# Side-chain replacements in a nanobody against an MnmC-like protein

The target is an archaeal MnmC-like methyltransferase domain-containing protein, possibly represented here by a single domain.

Target sequence: MIHLEEALSAYNKKHKLSLTVENVDNSYRFYTKREKQVVKVGEIELIRNRSNCGVIDLHSLWGNTPKDIDLILSFMKDFAKVGGRNILTYNTSSDQPELRKSLKKAGFSSPRTKYKNKNSGNFITFHVLAVK

Starting nanobody: QVQLQESGGGLVQAGGSLRLSCAASGNSYSEYPMGWYRQAPGKEREFVAGINYFGQTKYADSVKGRFTISRDNAKNTVYLQMNSLKPEDTAVYYCAVGLEFDFENKGFVKYWGQGTQVTVSS

Predicted starting complex, target first:
Amino acid sequence: MIHLEEALSAYNKKHKLSLTVENVDNSYRFYTKREKQVVKVGEIELIRNRSNCGVIDLHSLWGNTPKDIDLILSFMKDFAKVGGRNILTYNTSSDQPELRKSLKKAGFSSPRTKYKNKNSGNFITFHVLAVK
Amino acid sequence: QVQLQESGGGLVQAGGSLRLSCAASGNSYSEYPMGWYRQAPGKEREFVAGINYFGQTKYADSVKGRFTISRDNAKNTVYLQMNSLKPEDTAVYYCAVGLEFDFENKGFVKYWGQGTQVTVSS
């Protein structure tokens, strides 16, 4: 099983980037050097689906800019591919329109599965990406 | 380069409301986090509220529930709705663009506005 930090090192070399990552439990915090400062560019939570080991459930995606989100999602696709995982999932709330745009840009689709979160009143949209 | 133009400051009675606006010119940082700081006389500039391109917000504890930050990505403009104003809210309010959403670290602020005075009388 490839460790995420090792996959990131290879990804950096391939794309001429200098991202680093800090892992706490299932959360991964990404950093880069920007204008001589170390800046946290985003974070994501990865949960492996215990019922289907080909699936990685992504949660809590956050980034400073759309380009930072694009970069994290691009890496997640590469990580899934090299690790032999073939499906990524993410749920968005109806109050996250810009994040949904980023997911669609990364290649996620929304099969018509959604529901209303009765605690928040927001609609939840399920997003799926088949990694080849 | 980015220029930040604040507006909406003024004099208001305690319990009143004001709405600040900050328009950013230029496209270089249109997708970067934006926020508001304030500085009272004799005090250090302190964080008030921040918002990223995705609409996630953060507030200083002293303003939670009274202030609301929002942004219009198409206009590259950030707003601060200030309700239930108190005399201790009196300060110069600065718009900011930062390299990181967690604006509480002033070292990540790239551009500052010139500031707009807010005065809350008792």

The site on the target spans a strand region from Arg34 to Lys40, a loop from Leu61 to Thr65, and helical residues including Pro66, Ile69, Glu98 and Leu99. Numbering runs sequentially along each chain, without an antibody scheme.

Every binding verdict is computed from predicted structures, and nothing is measured. The starting nanobody is the initial running best.

## p.Glu31Trp

Binder Glu31, in CDR1, rests against target Pro66. Does p.Glu31Trp improve predicted binding?

Result: No, it makes predicted binding worse. The candidate has no reliable pose, but the bulky indole may fit poorly here.

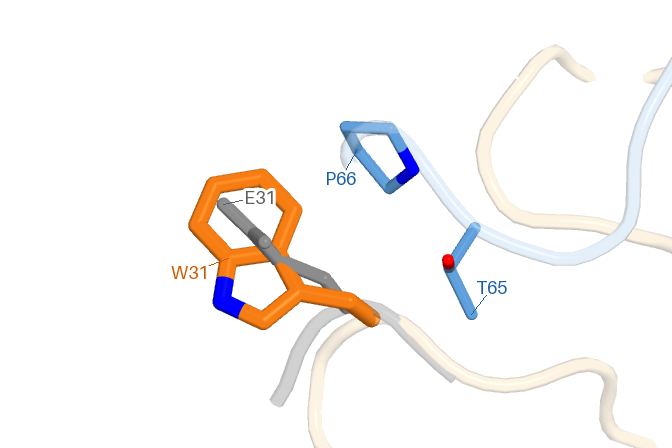
Binder p.Glu31Trp near target Thr65 and Pro66, with the old side chain gray, the new one orange and target residues blue. The close-ups each come from a single predicted structure, whose polar contacts are dashed; only those that persist from model to model count as bonds in the text.

## p.Tyr29Trp

Binder Tyr29, in CDR1, hydrogen-bonds to target Glu35. What happens to predicted affinity when p.Tyr29Trp is introduced?

Result: Predicted affinity holds about steady, and Tyr29 stays. Tryptophan makes no lasting target contact, suggesting that the hydrogen bond is dispensable when an aromatic ring remains.

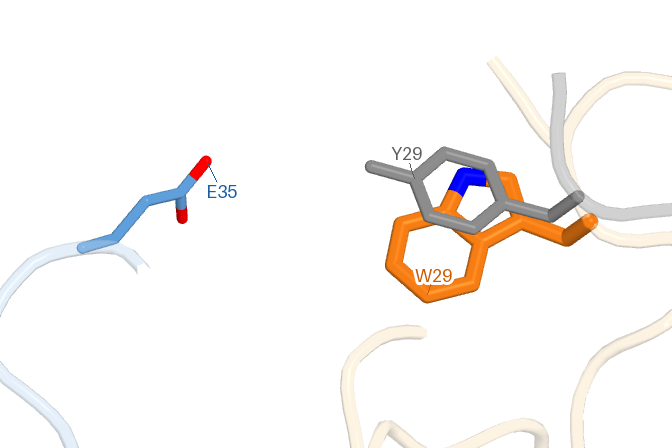
Binder p.Tyr29Trp with target Glu35.

## p.Tyr53Asp

Binder Tyr53, in CDR2, lies against target Pro66 and Glu98. In the model, does p.Tyr53Asp tighten or loosen the complex?

Result: It loosens the modelled complex greatly, leaving no dependable pose. Aspartate probably forfeits the ring's packing, and its charge may repel Glu98.

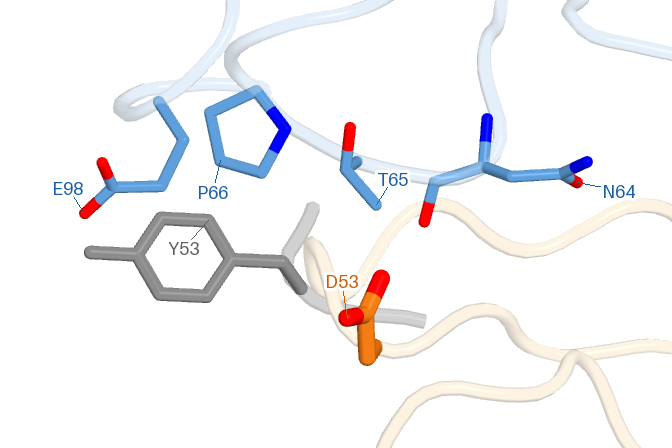
Binder p.Tyr53Asp with target Asn64, Thr65, Pro66 and Glu98.

## p.Tyr29Arg

Arginine puts a positive charge where binder Tyr29 bonds to target Glu35. Is the p.Tyr29Arg candidate predicted to be a poorer binder than the running best?

Result: Yes, a poorer predicted binder. Its placement is uncertain, so no salt bridge can be assumed. A flexible chain may support CDR1 less well than a ring.

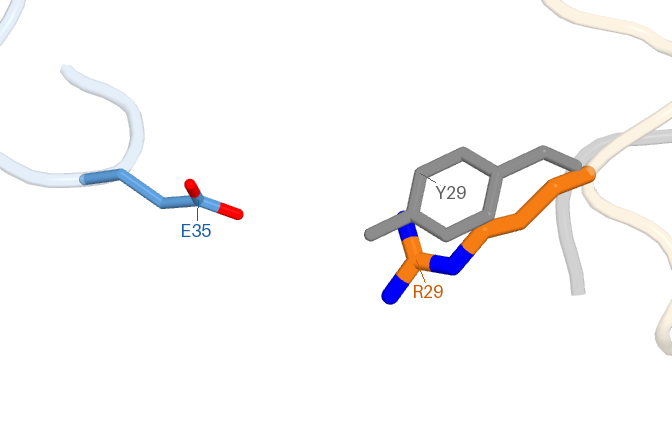
Binder p.Tyr29Arg with target Glu35.

## p.Pro33Asn

Binder Pro33, in CDR1, touches Asn64 in the target loop. Does p.Pro33Asn bring about stronger predicted binding than that of the running best?

Result: No, predicted binding weakens sharply, and no trustworthy pose emerges. Proline restricts the backbone, so its loss may cost loop shape as well as packing.

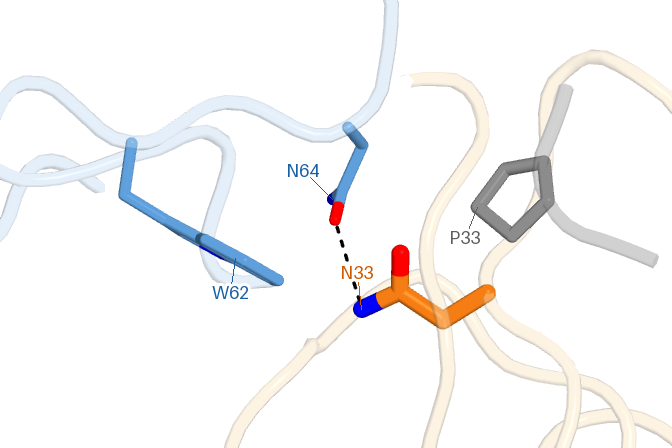
Binder p.Pro33Asn with target Trp62 and Asn64.

## p.Tyr53Asn

A small, neutral amide replaces the binder ring that meets target Pro66 and Glu98. Does p.Tyr53Asn hurt predicted binding?

Result: Yes, it hurts predicted binding badly, and the pose is unresolved. Since asparagine is uncharged, repulsion alone is unlikely to explain the aspartate result. Both replacements remove the ring.

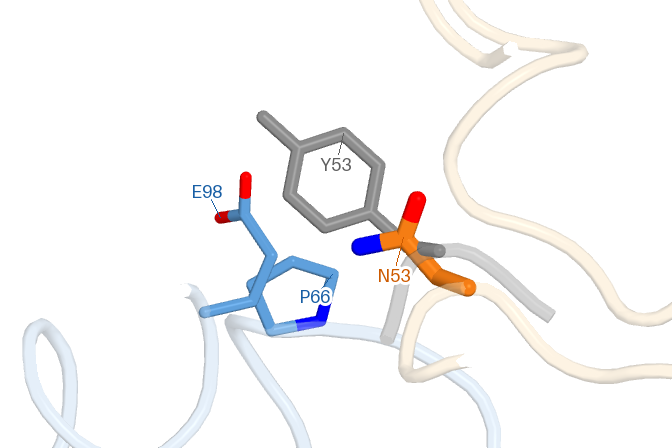
Binder p.Tyr53Asn with target Pro66 and Glu98.

## p.Gly107Ser

Binder Gly107, in CDR3, hydrogen-bonds through its backbone to target Gln37. Does p.Gly107Ser improve predicted binding?

Result: No, the prediction is roughly neutral, and Gly107 stays. Serine keeps the same backbone bond, and its small side chain appears tolerated without adding anything.

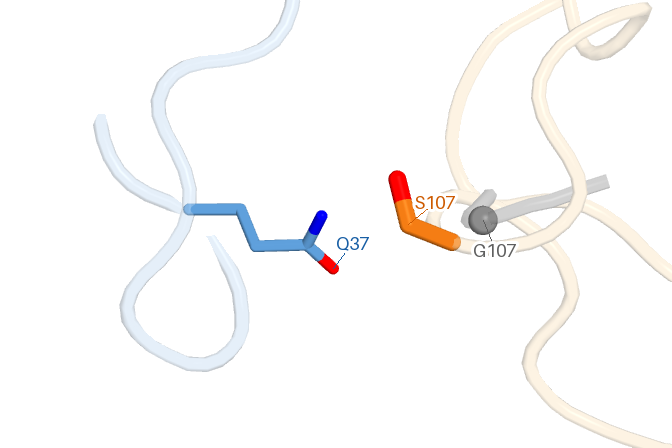
Binder p.Gly107Ser with target Gln37.

## p.Tyr53Gln

Glutamine reaches farther than asparagine into the space binder Tyr53 occupies beside target Pro66 and Glu98. What happens to computed affinity with p.Tyr53Gln?

Result: Computed affinity falls steeply. The candidate cannot be placed with confidence, and a longer polar chain seems no substitute for a broad ring.

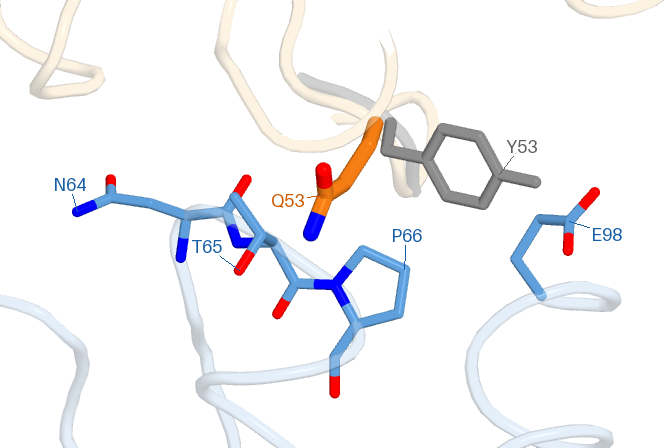
Binder p.Tyr53Gln, laid onto the earlier design's pose, with target Asn64, Thr65, Pro66 and Glu98.

## p.Glu31Pro

Proline replaces binder Glu31, which contacts target Pro66. Does p.Glu31Pro tighten or loosen the modelled complex?

Result: It loosens the modelled complex considerably, with no settled pose. Proline removes a backbone NH and limits rotation, which may distort this part of CDR1.

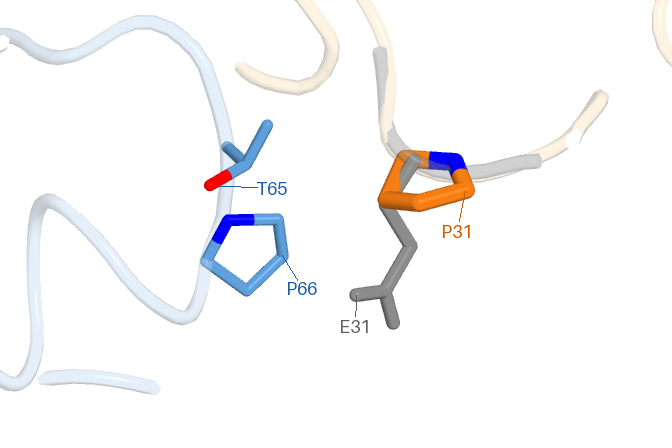
Binder p.Glu31Pro with target Thr65 and Pro66.

## p.Phe101Ile

Binder Phe101, in CDR3, leans on target Trp62 while its backbone hydrogen-bonds to target Asn64. Is the p.Phe101Ile candidate expected to bind more poorly than the running best?

Result: Yes, it is a poorer binder in the model. Both interactions persist, so the contacts do not explain the loss. A flat ring may simply match Trp62 better than a branched chain.

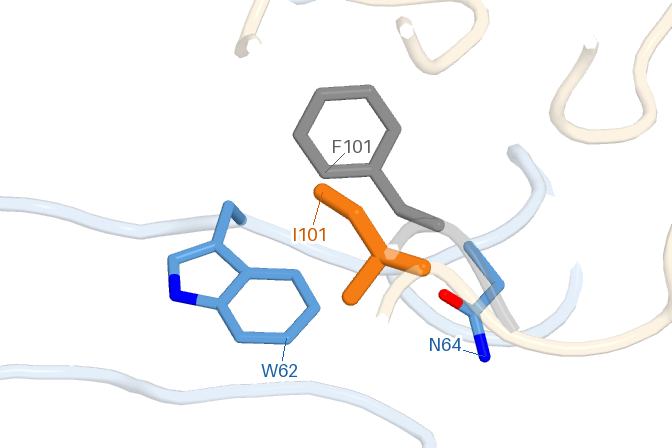
Binder p.Phe101Ile with target Trp62 and Asn64.

## p.Tyr53Ile

Isoleucine offers an aliphatic surface where binder Tyr53 meets target Pro66 and Glu98. Does p.Tyr53Ile bring about stronger predicted binding?

Result: No, predicted binding weakens, though less than with the polar replacements. The pose is uncertain, but hydrophobicity may partly make up for the missing ring.

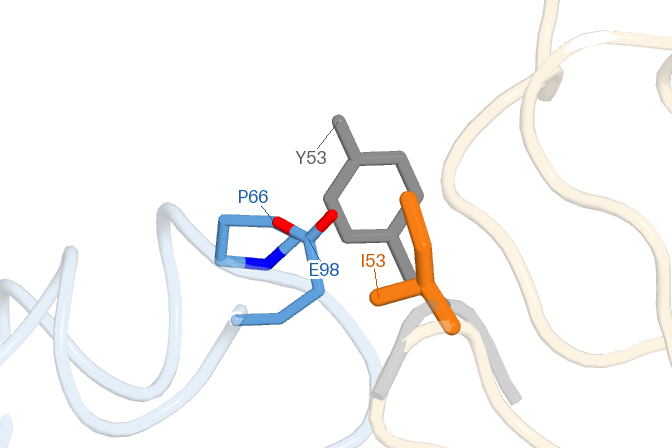
Binder p.Tyr53Ile with target Pro66 and Glu98.

## p.Tyr53Trp

Tryptophan puts a larger ring system in place of binder Tyr53, which contacts target Pro66 and Glu98. Does p.Tyr53Trp hurt predicted binding?

Result: No, it helps predicted binding, and this candidate becomes the running best. Trp53 retains the packing and adds a hydrogen bond to Glu98, as does binder Asn73. The indole probably suits this spot by pairing a broad face for proline with an NH donor for glutamate.

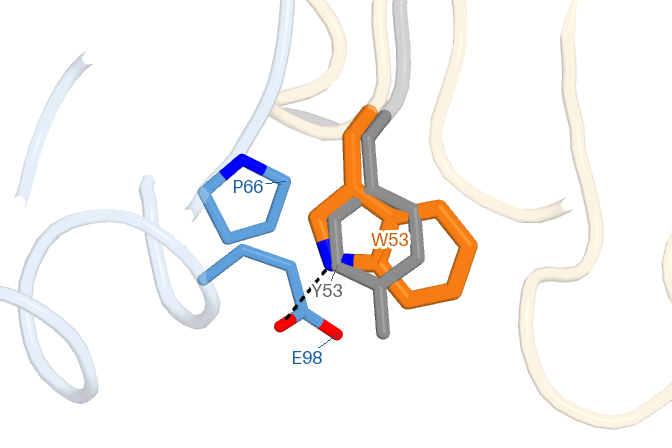
Binder p.Tyr53Trp with target Pro66 and Glu98.

## p.Phe108Lys

Binder Phe108, in CDR3, sits against Gln37 and Val39 on the target strand. Does adding p.Phe108Lys improve predicted binding?

Result: Yes, predicted binding improves, and the running best now carries Trp53 and Lys108. Lysine still touches Gln37, gives up Val39 and hydrogen-bonds to the backbone of target Val38. That polar bond may be worth more here than the lost hydrophobic contact.

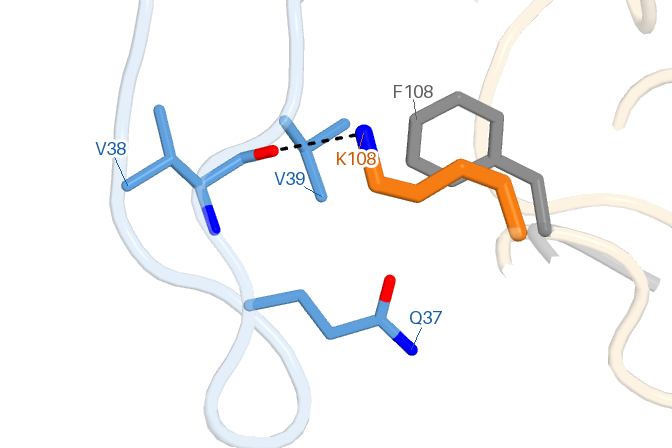
Binder p.Phe108Lys with target Gln37, Val38 and Val39.

## p.Glu100Ser

Binder Glu100, in CDR3, lies along target Val39 and Lys40 and hydrogen-bonds to the Lys40 backbone. What happens to predicted affinity with p.Glu100Ser?

Result: Predicted affinity falls. Serine keeps the bond but loses the packing, and a new contact between binder Phe54 and target Gly63 does not compensate. Glutamate's length, and perhaps its charge near Lys40, seems to matter.

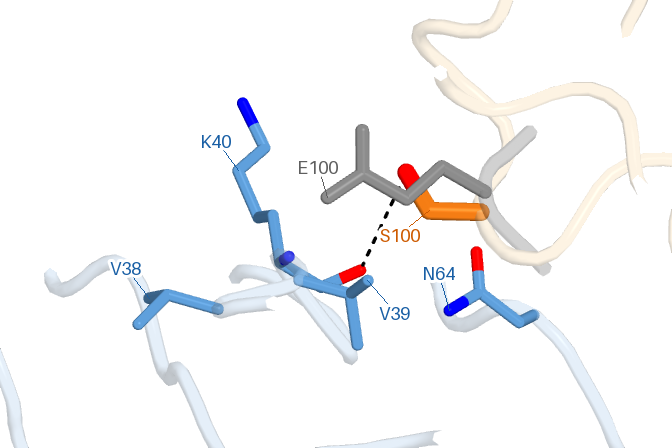
Binder p.Glu100Ser with target Val38, Val39, Lys40 and Asn64.

## p.Tyr29Ile

A branched hydrocarbon replaces binder Tyr29, the hydrogen-bond partner of target Glu35. In the model, does p.Tyr29Ile tighten or loosen the complex?

Result: It loosens the modelled complex. Isoleucine has no persistent target contact, but neither does the tolerated tryptophan, so contacts alone cannot explain this. An aromatic ring may help shape CDR1.

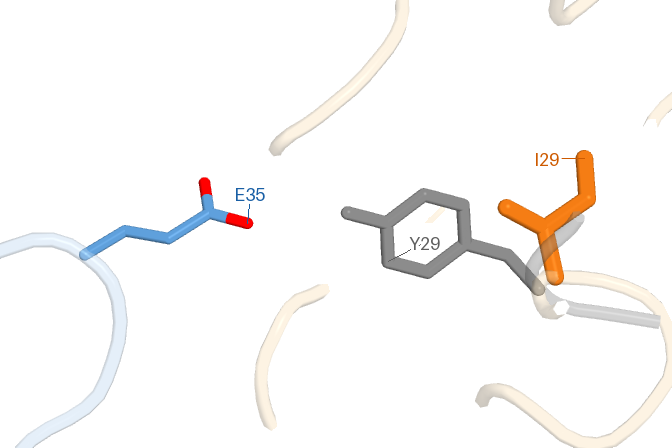
Binder p.Tyr29Ile with target Glu35.

## p.Phe54Ile

Binder Phe54, in CDR2, nestles among target Thr65, Pro66, Ile69, Glu98 and Leu99. Is the p.Phe54Ile candidate a poorer predicted binder than the running best?

Result: Yes, a much poorer one in the model. Isoleucine reaches only Ile69 and Glu98, and binder Trp53 loses its hydrogen bond to Glu98. The phenyl ring probably both fills this largely hydrophobic patch and steadies its neighbor.

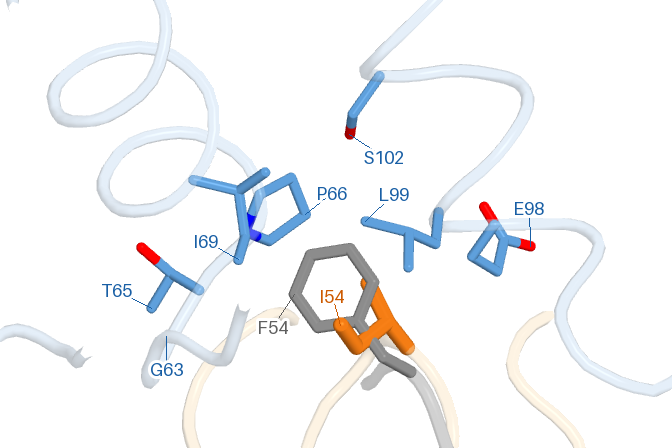
Binder p.Phe54Ile with target Gly63, Thr65, Pro66, Ile69, Glu98, Leu99 and Ser102.

## p.Trp53Met

Binder Trp53 covers target Pro66 and Glu98 and hydrogen-bonds to the latter. Does p.Trp53Met bring about stronger computed binding than that of the running best?

Result: No, computed binding weakens greatly, and Trp53 stays. Methionine touches both residues but loses the bond. Tyrosine also lacks that bond, so the missing rigid aromatic face probably contributes too.

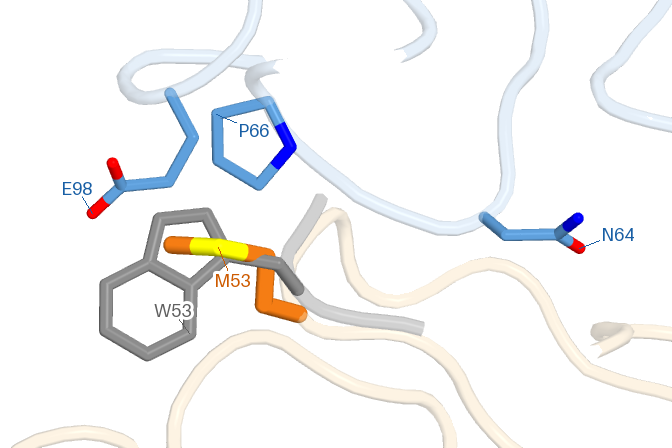
Binder p.Trp53Met with target Asn64, Pro66 and Glu98.

## What this target wants from a binder

The overall best design combines p.Tyr53Trp and p.Phe108Lys. It is predicted to bind far better than the starting nanobody, with moderate confidence in the modelled interface.

Final sequence: QVQLQESGGGLVQAGGSLRLSCAASGNSYSEYPMGWYRQAPGKEREFVAGINWFGQTKYADSVKGRFTISRDNAKNTVYLQMNSLKPEDTAVYYCAVGLEFDFENKGKVKYWGQGTQVTVSS

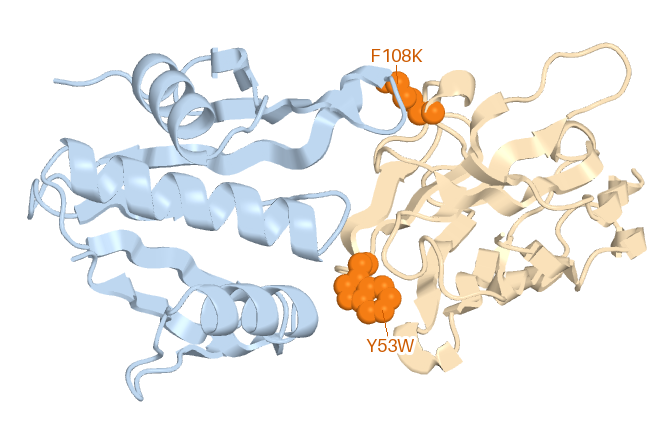
The whole final complex, with the target pale blue, the binder pale orange and the side chains from p.Tyr53Trp and p.Phe108Lys as orange spheres.

The predictions favor aromatic binder residues against the target's helices and loop: Trp53 to cover Pro66 and bond to Glu98, Phe54 to fill the patch around Ile69 and Leu99, and Phe101 beside Trp62. Along the target strand, they favor long polar side chains that both pack and bond to its backbone, as binder Glu100 and Lys108 do.

In CDR1, the predictions favor keeping Glu31, Pro33 and an aromatic residue at 29, while CDR3 position 107 accepts glycine or serine. They argue against shortening binder Glu100 to serine, putting isoleucine at 101 or placing tryptophan at 31, and most strongly against removing the rings at 53 or 54, introducing proline at 31 or exchanging Pro33 for asparagine.